# Side-chain replacements in a minibinder against a Ger(x)C family protein

The target is the Ger(x)C family spore germination C-terminal domain-containing protein from Neobacillus drentensis.

Target sequence: EQVISPTLHEFNHNYYDIGRDPVLPILKAKGKDVIISGVGLFKDDRLVDELRQGDLFYLKILADKYNAGTKEMGFKTEQLDKIILKNENYTKKPIFSKIYVTVDNIRSKTKIKLVDKKNLRFRVNVKLDSRVLEMTQALDLGKPASIKLLESKFNHQMKKKMEELLIHFRDIGIDPIGFGNEYEAHLRGKTITKKEWDRVYKDATFEIHVNNTIERTGVID

Starting binder: MRLTRDVRREGGPVEDTATVDDLTPPQAAPVQFELPPLERGVEYVVEIIATGTNGRSVVLLEAEIRL

The predicted pose of the binder on its target:
């Protein structure tokens, strides 16, 4: 298990950046191994939120500054019914109400554009390449159509979760992603104060597009 | 904000505490805490806890140590 220790230098930079609120990493250390298990989110000197596990995955992708790592995603069995692998050489296994698929995020890129300055609409384009590591039910991932179905279900779930997270940040008044930096870039060289951004940010809306490409691999059943 | 460093044995109560007050988030990065004398072969947990001015806390570091 590779541990990547973020430098606190990035935290210091974000503190002085009017368009991005501070993020403190939550670390666990055992022997020489250090992992990031979450983040503390601050507005000034006030701790306003804490993100762990699943939400941290999405924050890392949206912030585009960290490797997001692995994520277990749950699907209702009927969503994937058409791609469940049936193998006549094995005993039929019980089908649970949910299927869990664990993916590894190989790479991702997130681009944020202010697409309507008047109405403060931001477009968030997320492109990911991922690899399936495990599944709780064998899926027929040898067929391109099956891959596309799984990608579609991933895209929908990721979009929904990212929307919820961004709206949550807006509603509690923090900008750990840096929408303020994108907004300021459209002020033709002018800068804004943190107070001005806080006032404007409350009206922001987010148009999220996710394109996850699942790399073809041999997948263990 | 305030940083607190707690030391305890695995499963036990806090045995040693140190605190630094009146920090801003950037100042938290360079803060160093000393450890008390530790027994060899004993499993310890060291935690660094950040407490905001609003009274909310998060454990920023949890480290398992065995000499």
């Amino acid at each position: 298990e590779q541990v990547i220790s973020p430098t606190l230098h990035e935290f210091n930079h974000n503190y002085y950046d009017i368009g991005r609120d501070p993020v403190l990493p939550i670390l666990k250390a055992k022997g020489k191994d250090v992992i990031i298990s979450g983040v503390g989110l601050f507005k000034d000197d006030r701790l306003v939120d804490e993100l762990r596990q699943g939400d941290l995955f999405y924050l890392k992708i949206l912030a585009d500054k960290y490797n997001a790592g692995t994520k277990e995603m749950g699907f209702k069995t009927e969503q994937l019914d058409k791609i469940i692998l049936k193998n006549e050489n094995y005993t039929k296994k019980p089908i649970f109400s949910k299927i869990y698929v664990t993916v590894d995020n190989i790479r991702s890129k997130t681009k944020i554009k202010l697409v309507d300055k008047k109405n403060l609409r931001f477009r968030v384009n997320v492109k990911l390449d991922s690899r399936v590591l495990e599944m709780t039910q064998a899926l027929d991932l040898g067929k391109p159509a099956s891959i596309k179905l799984l990608e579609s279900k991933f895209n929908h779930q990721m979009k929904k979760k990212m929307e919820e997270l961004l709206i949550h940040f807006r509603d509690i008044g923090i900008d750990p992603i840096g929408f303020g930096n994108e907004y300021e870039a459209h002020l033709r060289g002018k800068t804004i104060t943190k107070k001005e951004w806080d006032r404007v940010y409350k009206d922001a809306t987010f148009e999220i597009h996710v394109n996850n490409t699942i790399e073809r691999t041999g997948v263990i059943d | 904000m305030r940083l607190t460093r707690d030391v305890r044995r695995e499963g036990g109560p806090v045995e040693d505490t140190a605190t630094v007050d009146d920090l801003t988030p950037p100042q938290a990065a360079p803060v160093q805490f000393e450890l008390p004398p530790l027994e060899r072969g004993v499993e310890y947990v060291v935690e660094i806890i950040a407490t905001g001015t609003n009274g909310r806390s998060v454990v920023l570091l949890e480290a398992e140590i065995r000499l």

The structures and binding effects described here may be plausible, but all are computed, not measured.

## 1. Mutant P25Y/V58W

What happens when P25Y/V58W puts aromatic rings into the binder's helix and fourth strand?

Prediction: The modelled interaction gets weaker, and the starting design remains the running best. Binder P25 originally rests against target Y15, and binder V58 against target I26, L47 and E50. The mutant cannot be placed reliably, so crowding by either larger ring is only a possible explanation.

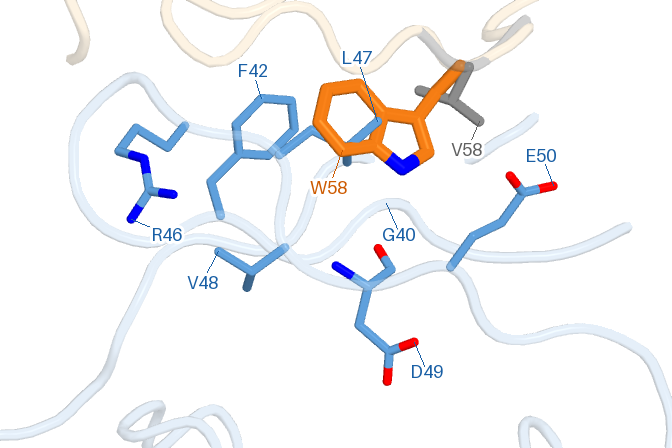
V58W laid onto the earlier pose, with the old side chain gray, the new one orange, and target G40, F42 and R46 through E50 blue. Each close-up shows one of several predicted models, with close polar atoms joined by dashes; the text goes by what most predictions agree on, which may be fewer bonds.

## 2. Mutant Q32L

Does Q32L, a hydrophobic replacement in a binder loop, alter binding?

Prediction: Predicted affinity is about the same, and the replacement is not kept. Binder Q32 has no lasting contact with the target, so there may be little to lose. The mutant's placement is too uncertain to show what leucine does.

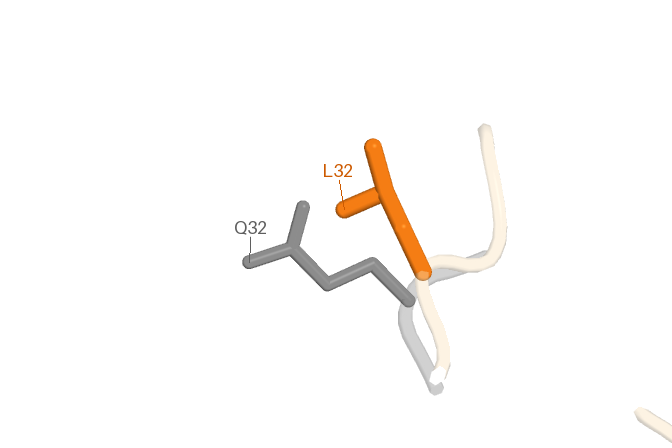
Q32L laid onto the earlier pose, with no target residue near enough to draw.

## 3. Mutant N54M

How does the loop before the binder's fourth strand respond to N54M?

Prediction: The predicted effect is negative, so asparagine stays. Binder N54 lies against target R46 and hydrogen-bonds to the backbone of target L47. Methionine lacks the amide for that bond, a likely cost, although the mutant's own contacts are unresolved.

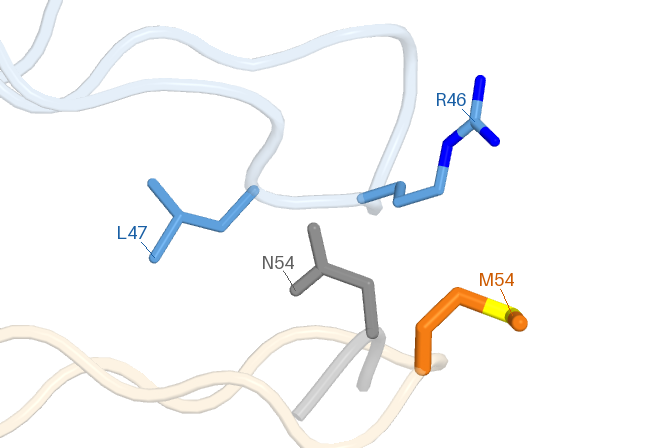
N54M beside target R46 and L47.

## 4. Mutant N54I

What does N54I, with its branched side chain, do at the same position?

Prediction: It too is predicted to weaken binding and is dropped. No dependable arrangement emerges, but isoleucine's side chain cannot hydrogen-bond to target L47 either. Two differently shaped hydrophobic residues both lose ground, suggesting that the polar group matters here.

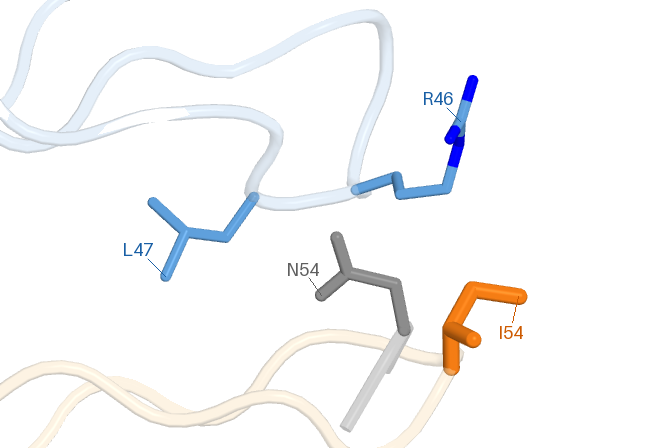
N54I beside target R46 and L47.

## 5. Mutant A18R/P30R

What follows when A18R/P30R adds arginines to the binder's second strand and helix?

Prediction: Predicted affinity rises sharply, and this mutant becomes the running best. Neither original residue contacts the target consistently. Binder R18 still does not, and R30 only grazes target H9. The binder settles differently, however: its P25 gains contacts with target P22 and D45, while its M1 leaves target L24.

The arginines' own contacts do not explain the gain. Removing a proline may let the helix adjust, or the added charge may suit acidic parts of the target, but neither replacement can be credited alone.

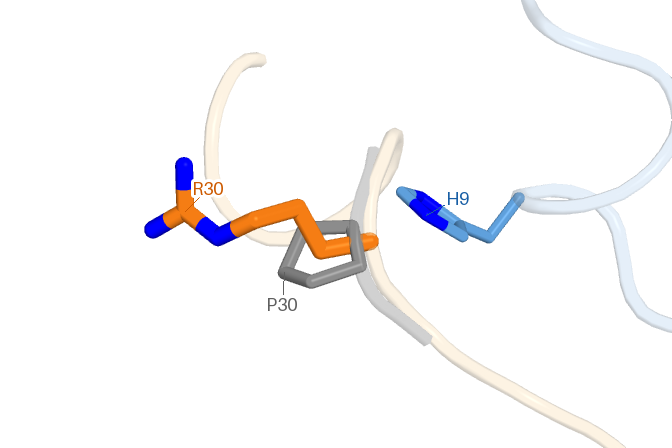
P30R near target H9, with the old binder laid onto the new pose.

## 6. Mutant L61N

What is the effect of L61N, a polar replacement in the binder's fourth strand?

Prediction: The modelled interaction gets much weaker, and leucine is retained. Both side chains touch target L27, but the binder moves. Its E62 loses backbone hydrogen bonds with target L27 and A29, and its E64 loses one with target A29. New contacts from binder M1, Q32 and V46 to target L24, N12 and F11, respectively, do not compensate. Leucine's hydrophobic bulk probably helps hold the paired strands together.

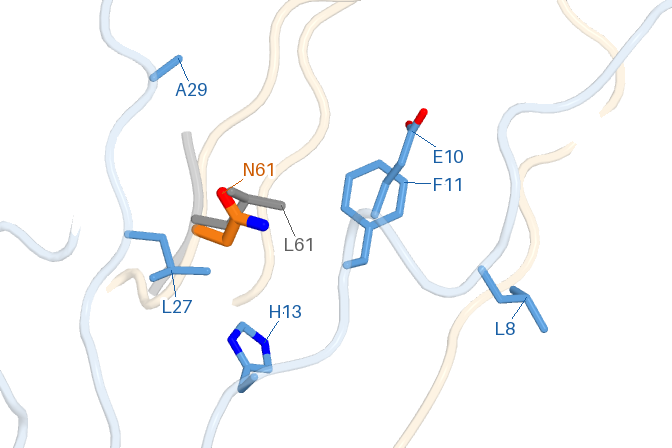
L61N among target L8, E10, F11, H13, L27 and A29.

## 7. Mutant P25L/L35I

How does P25L/L35I, in the binder's helix and a loop, compare with the running best?

Prediction: Predicted affinity falls steeply, so neither replacement is kept. Binder P25 nestles among target P22, L24, F42, D44 and D45, whereas leucine keeps only the first three. Binder L35 lies against target I4 and P6, whereas isoleucine merely brushes target Q2 and V3. Both sites stay nonpolar, which points to shape, though their shares of the loss are unknown.

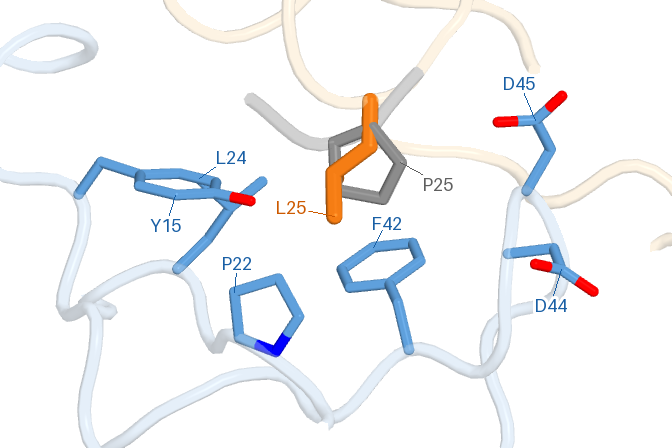
P25L among target Y15, P22, L24, F42, D44 and D45.

## 8. Mutant V31Q

What happens when V31Q places an amide in the loop after the binder's helix?

Prediction: The replacement is predicted to strengthen binding and joins A18R/P30R in the running best. Binder V31 only skims target H9 and L8, while Q31 makes a backbone hydrogen bond to target S5. As the binder repositions, its R5 meets target I4, and its A29 gains a backbone hydrogen bond to target T7 and contact with target Y16. Glutamine, unbranched near the backbone, may let this segment follow the target's N-terminal stretch more closely.

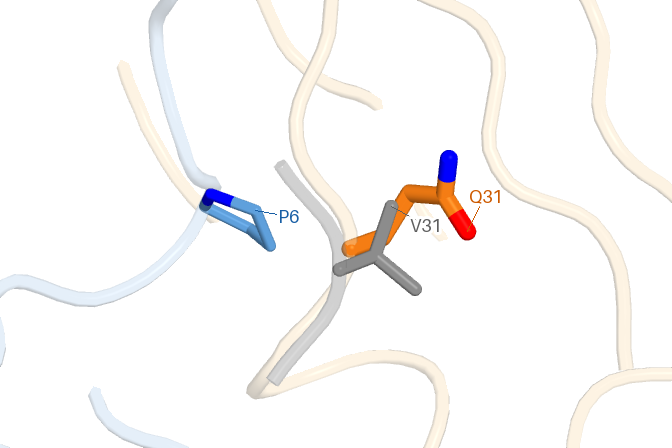
V31Q beside target P6.

## 9. Mutant L3Q/P26R

Where does L3Q/P26R, in the binder's first strand and helix, leave the interaction?

Prediction: The predicted effect is negative, and the running best stands. Binder position 3 has only glancing contact with target P6 either way. Binder R26 keeps proline's contact with target Y16 and adds a backbone hydrogen bond to it, but neighbouring binder P25 loses target L24 and F42. That lost hydrophobic contact may outweigh the new bond, whichever replacement causes it.

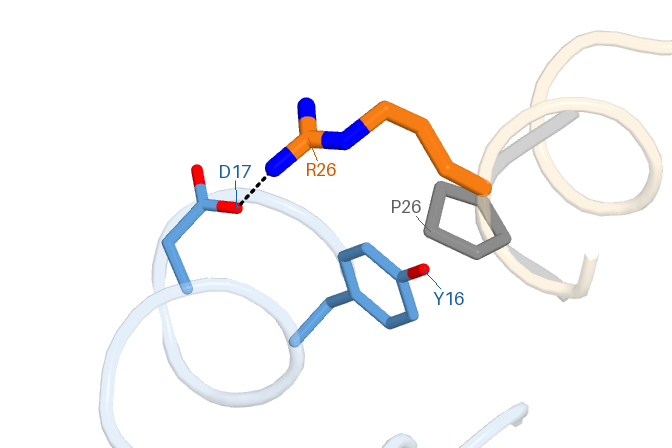
P26R beside target Y16 and D17.

## 10. Mutant L23R/E64D

What does L23R/E64D do by adding a charge to the binder's second strand and shortening an acid in its fourth?

Prediction: The modelled interaction gets far weaker, and both replacements are discarded. Binder L23 scarcely reaches target D45. Binder E64 pairs its backbone with target A29 and G31 and lies along target K30. Aspartate has less reach and generally suits strands less well, but the mutant has no trustworthy placement, and the arginine could also be responsible.

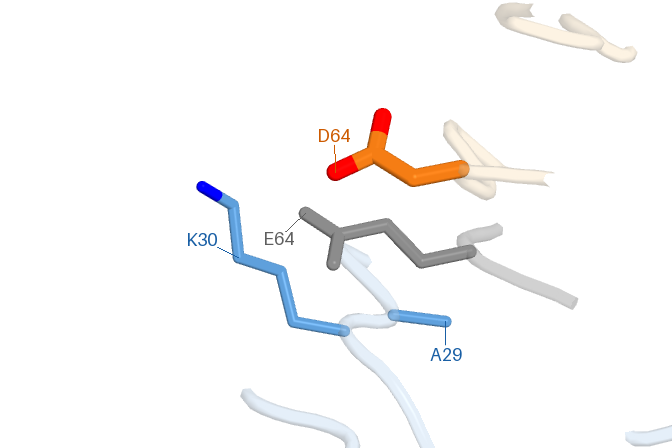
E64D beside target A29 and K30.

## 11. Mutant T4A

Does trimming a side chain in the binder's first strand with T4A matter?

Prediction: The predicted effect is roughly neutral, and threonine stays. Neither residue engages the target consistently, which fits the result. Binder A29 loses its contact with target Y16, apparently at little cost.

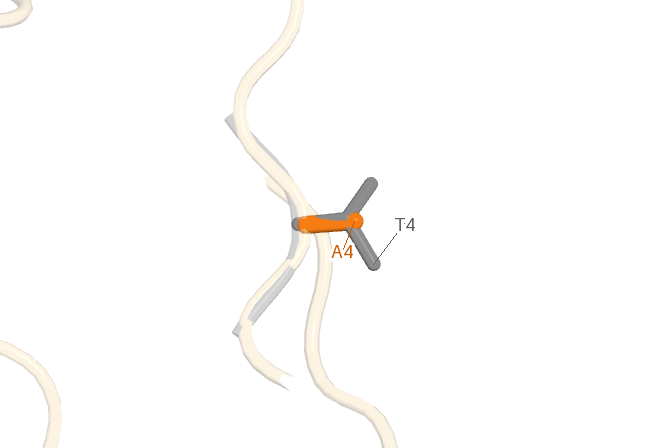
T4A, with no target residue close enough to show.

## 12. Mutant L60I/L61A

How does the binder fare when L60I/L61A replaces adjacent leucines in its fourth strand?

Prediction: Predicted affinity falls a long way, so both leucines remain. Binder I60 preserves contact with target L24 and the backbone bond with target L27, but loses target P6. Binder L61 touches target I4, P6 and L27, whereas A61 touches only target F11. Elsewhere, binder P25 loses target D44 and D45, and binder A29 loses its bond to target T7. Together with L61N, this suggests that position 61 needs hydrophobic bulk, although L60I may contribute.

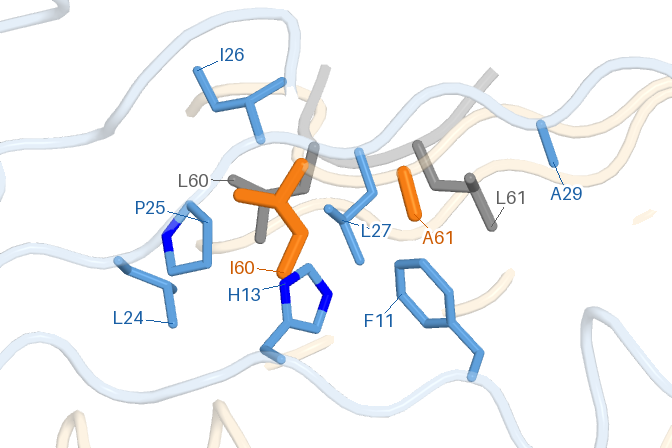
L60I/L61A among target F11, H13, L24, P25, I26, L27 and A29.

## 13. Mutant V58A/E64P

What results from V58A/E64P, also in the binder's fourth strand?

Prediction: The pair is predicted to weaken binding greatly and is set aside. Alanine at binder position 58 keeps target E50 but loses the hydrophobic target residues I26 and L47. Binder P64, which has no backbone NH, touches target A29 but gives up the bonds with target A29 and G31 and the contact with target K30.

Binder M1 regains target L24, while binder P25, A29 and L35 lose target L24, T7 and I4, respectively. Poorer filling, broken strand pairing or both could explain the outcome.

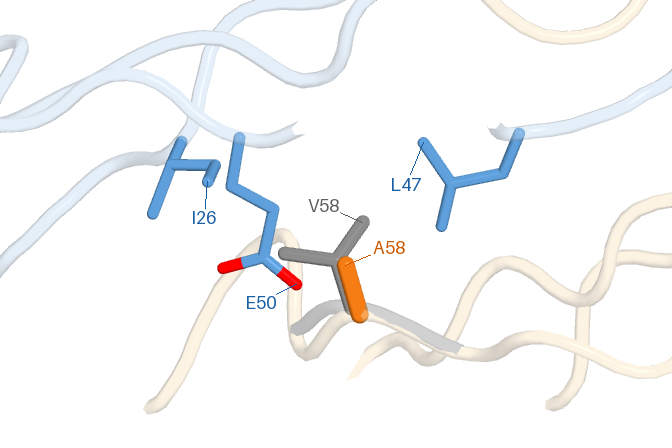
V58A beside target I26, L47 and E50.

## 14. Mutant L35F/R56K

What does L35F/R56K do, given that one binder site stays hydrophobic and the other positively charged?

Prediction: The modelled interaction gets weaker, leaving the running best unchanged. In its loop, binder L35 pairs its backbone with target Q2 and touches target Q2 and I4; phenylalanine instead meets target V3 and S5. In the fourth strand, binder K56 still touches target L47 but lacks arginine's hydrogen bond to the target V48 backbone. Binder R5, A29 and Q31 also lose their links to target I4, T7 and S5, respectively. Preserving chemical class seems insufficient at one or both sites.

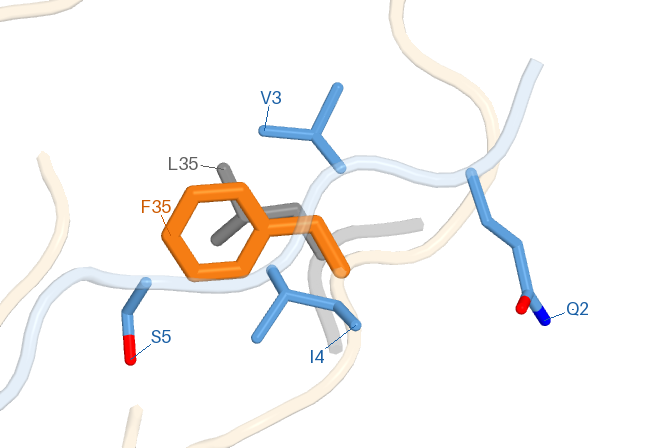
L35F beside target Q2, V3, I4 and S5.

## 15. Mutant E34M

How does removing a charge from a binder loop with E34M affect binding?

Prediction: Predicted affinity holds about level, and the replacement is not adopted. Binder E34 lightly brushes target Q2 and V3, while methionine rests against target E1. Binder P25 meanwhile loses target L24. These changes may offset each other, or both may be minor.

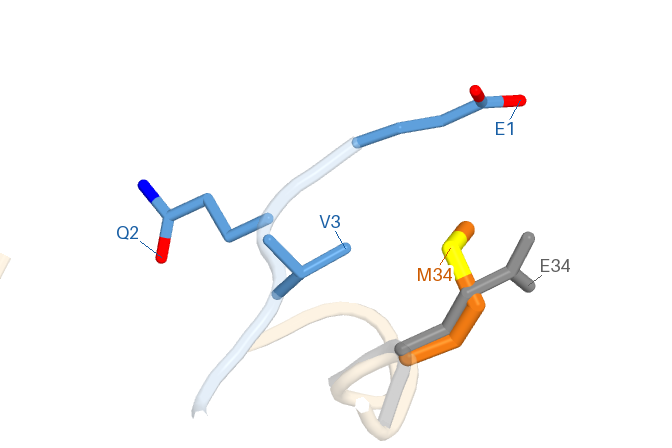
E34M beside target E1, Q2 and V3.

## 16. Mutant N54M/V58K

What happens when N54M/V58K combines a loop methionine with a lysine in the binder's fourth strand?

Prediction: The predicted effect is strongly negative, and neither replacement is carried forward. The amide that bonds binder N54 to the target L47 backbone is gone, and a charge replaces the valine beside target I26, L47 and E50. Lysine might pair with target E50 but probably suits the two hydrophobic neighbours poorly. The mutant's position is too uncertain to confirm this, and N54M alone is already unfavorable in the starting design.

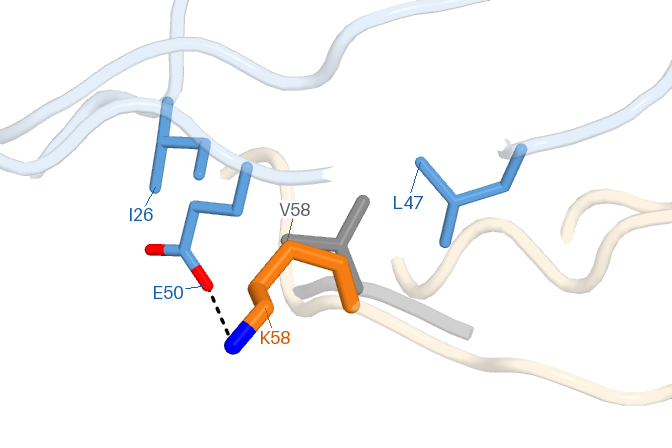
V58K beside target I26, L47 and E50.

## What this target wants from a binder

The overall best design is mutant 8, carrying A18R/P30R/V31Q. Its interface is confidently modelled, and its predicted binding is far stronger than the starting design's.

Final binder: MRLTRDVRREGGPVEDTRTVDDLTPPQAARQQFELPPLERGVEYVVEIIATGTNGRSVVLLEAEIRL

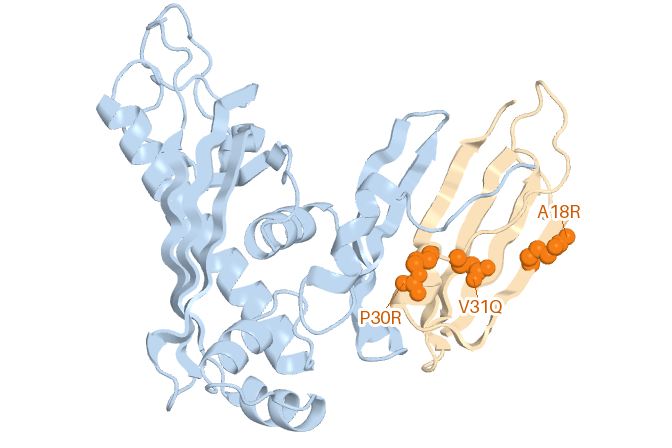
The final complex, with the target pale blue, the binder pale orange and the A18R/P30R/V31Q side chains as orange spheres.

The predictions favor a binder strand that pairs with the backbone of target L27, A29 and G31 through binder L60, E62 and E64. Aliphatic side chains support it: binder V58 against target I26 and L47, and binder L60 and L61 against the surface formed by target I4, P6, L24 and L27. Nearby, they favor the amide of binder N54 and the arginine at 56, which bond to the backbone of target L47 and V48.

They also favor a compact proline at binder position 25, beside target P22, L24 and F42, and a loop that follows the target's N-terminal stretch through binder Q31, F33 and L35. Binder R18 and R30 are favored as a pair, apparently indirectly.

The clearest things to avoid are hydrophobic replacements at binder position 54 and a small polar residue at 61. With less certainty, because the replacements come in pairs, the predictions also disfavor larger residues at 25, reshaping L35, tiny, bulky or charged residues at 58, and aspartate or proline at 64.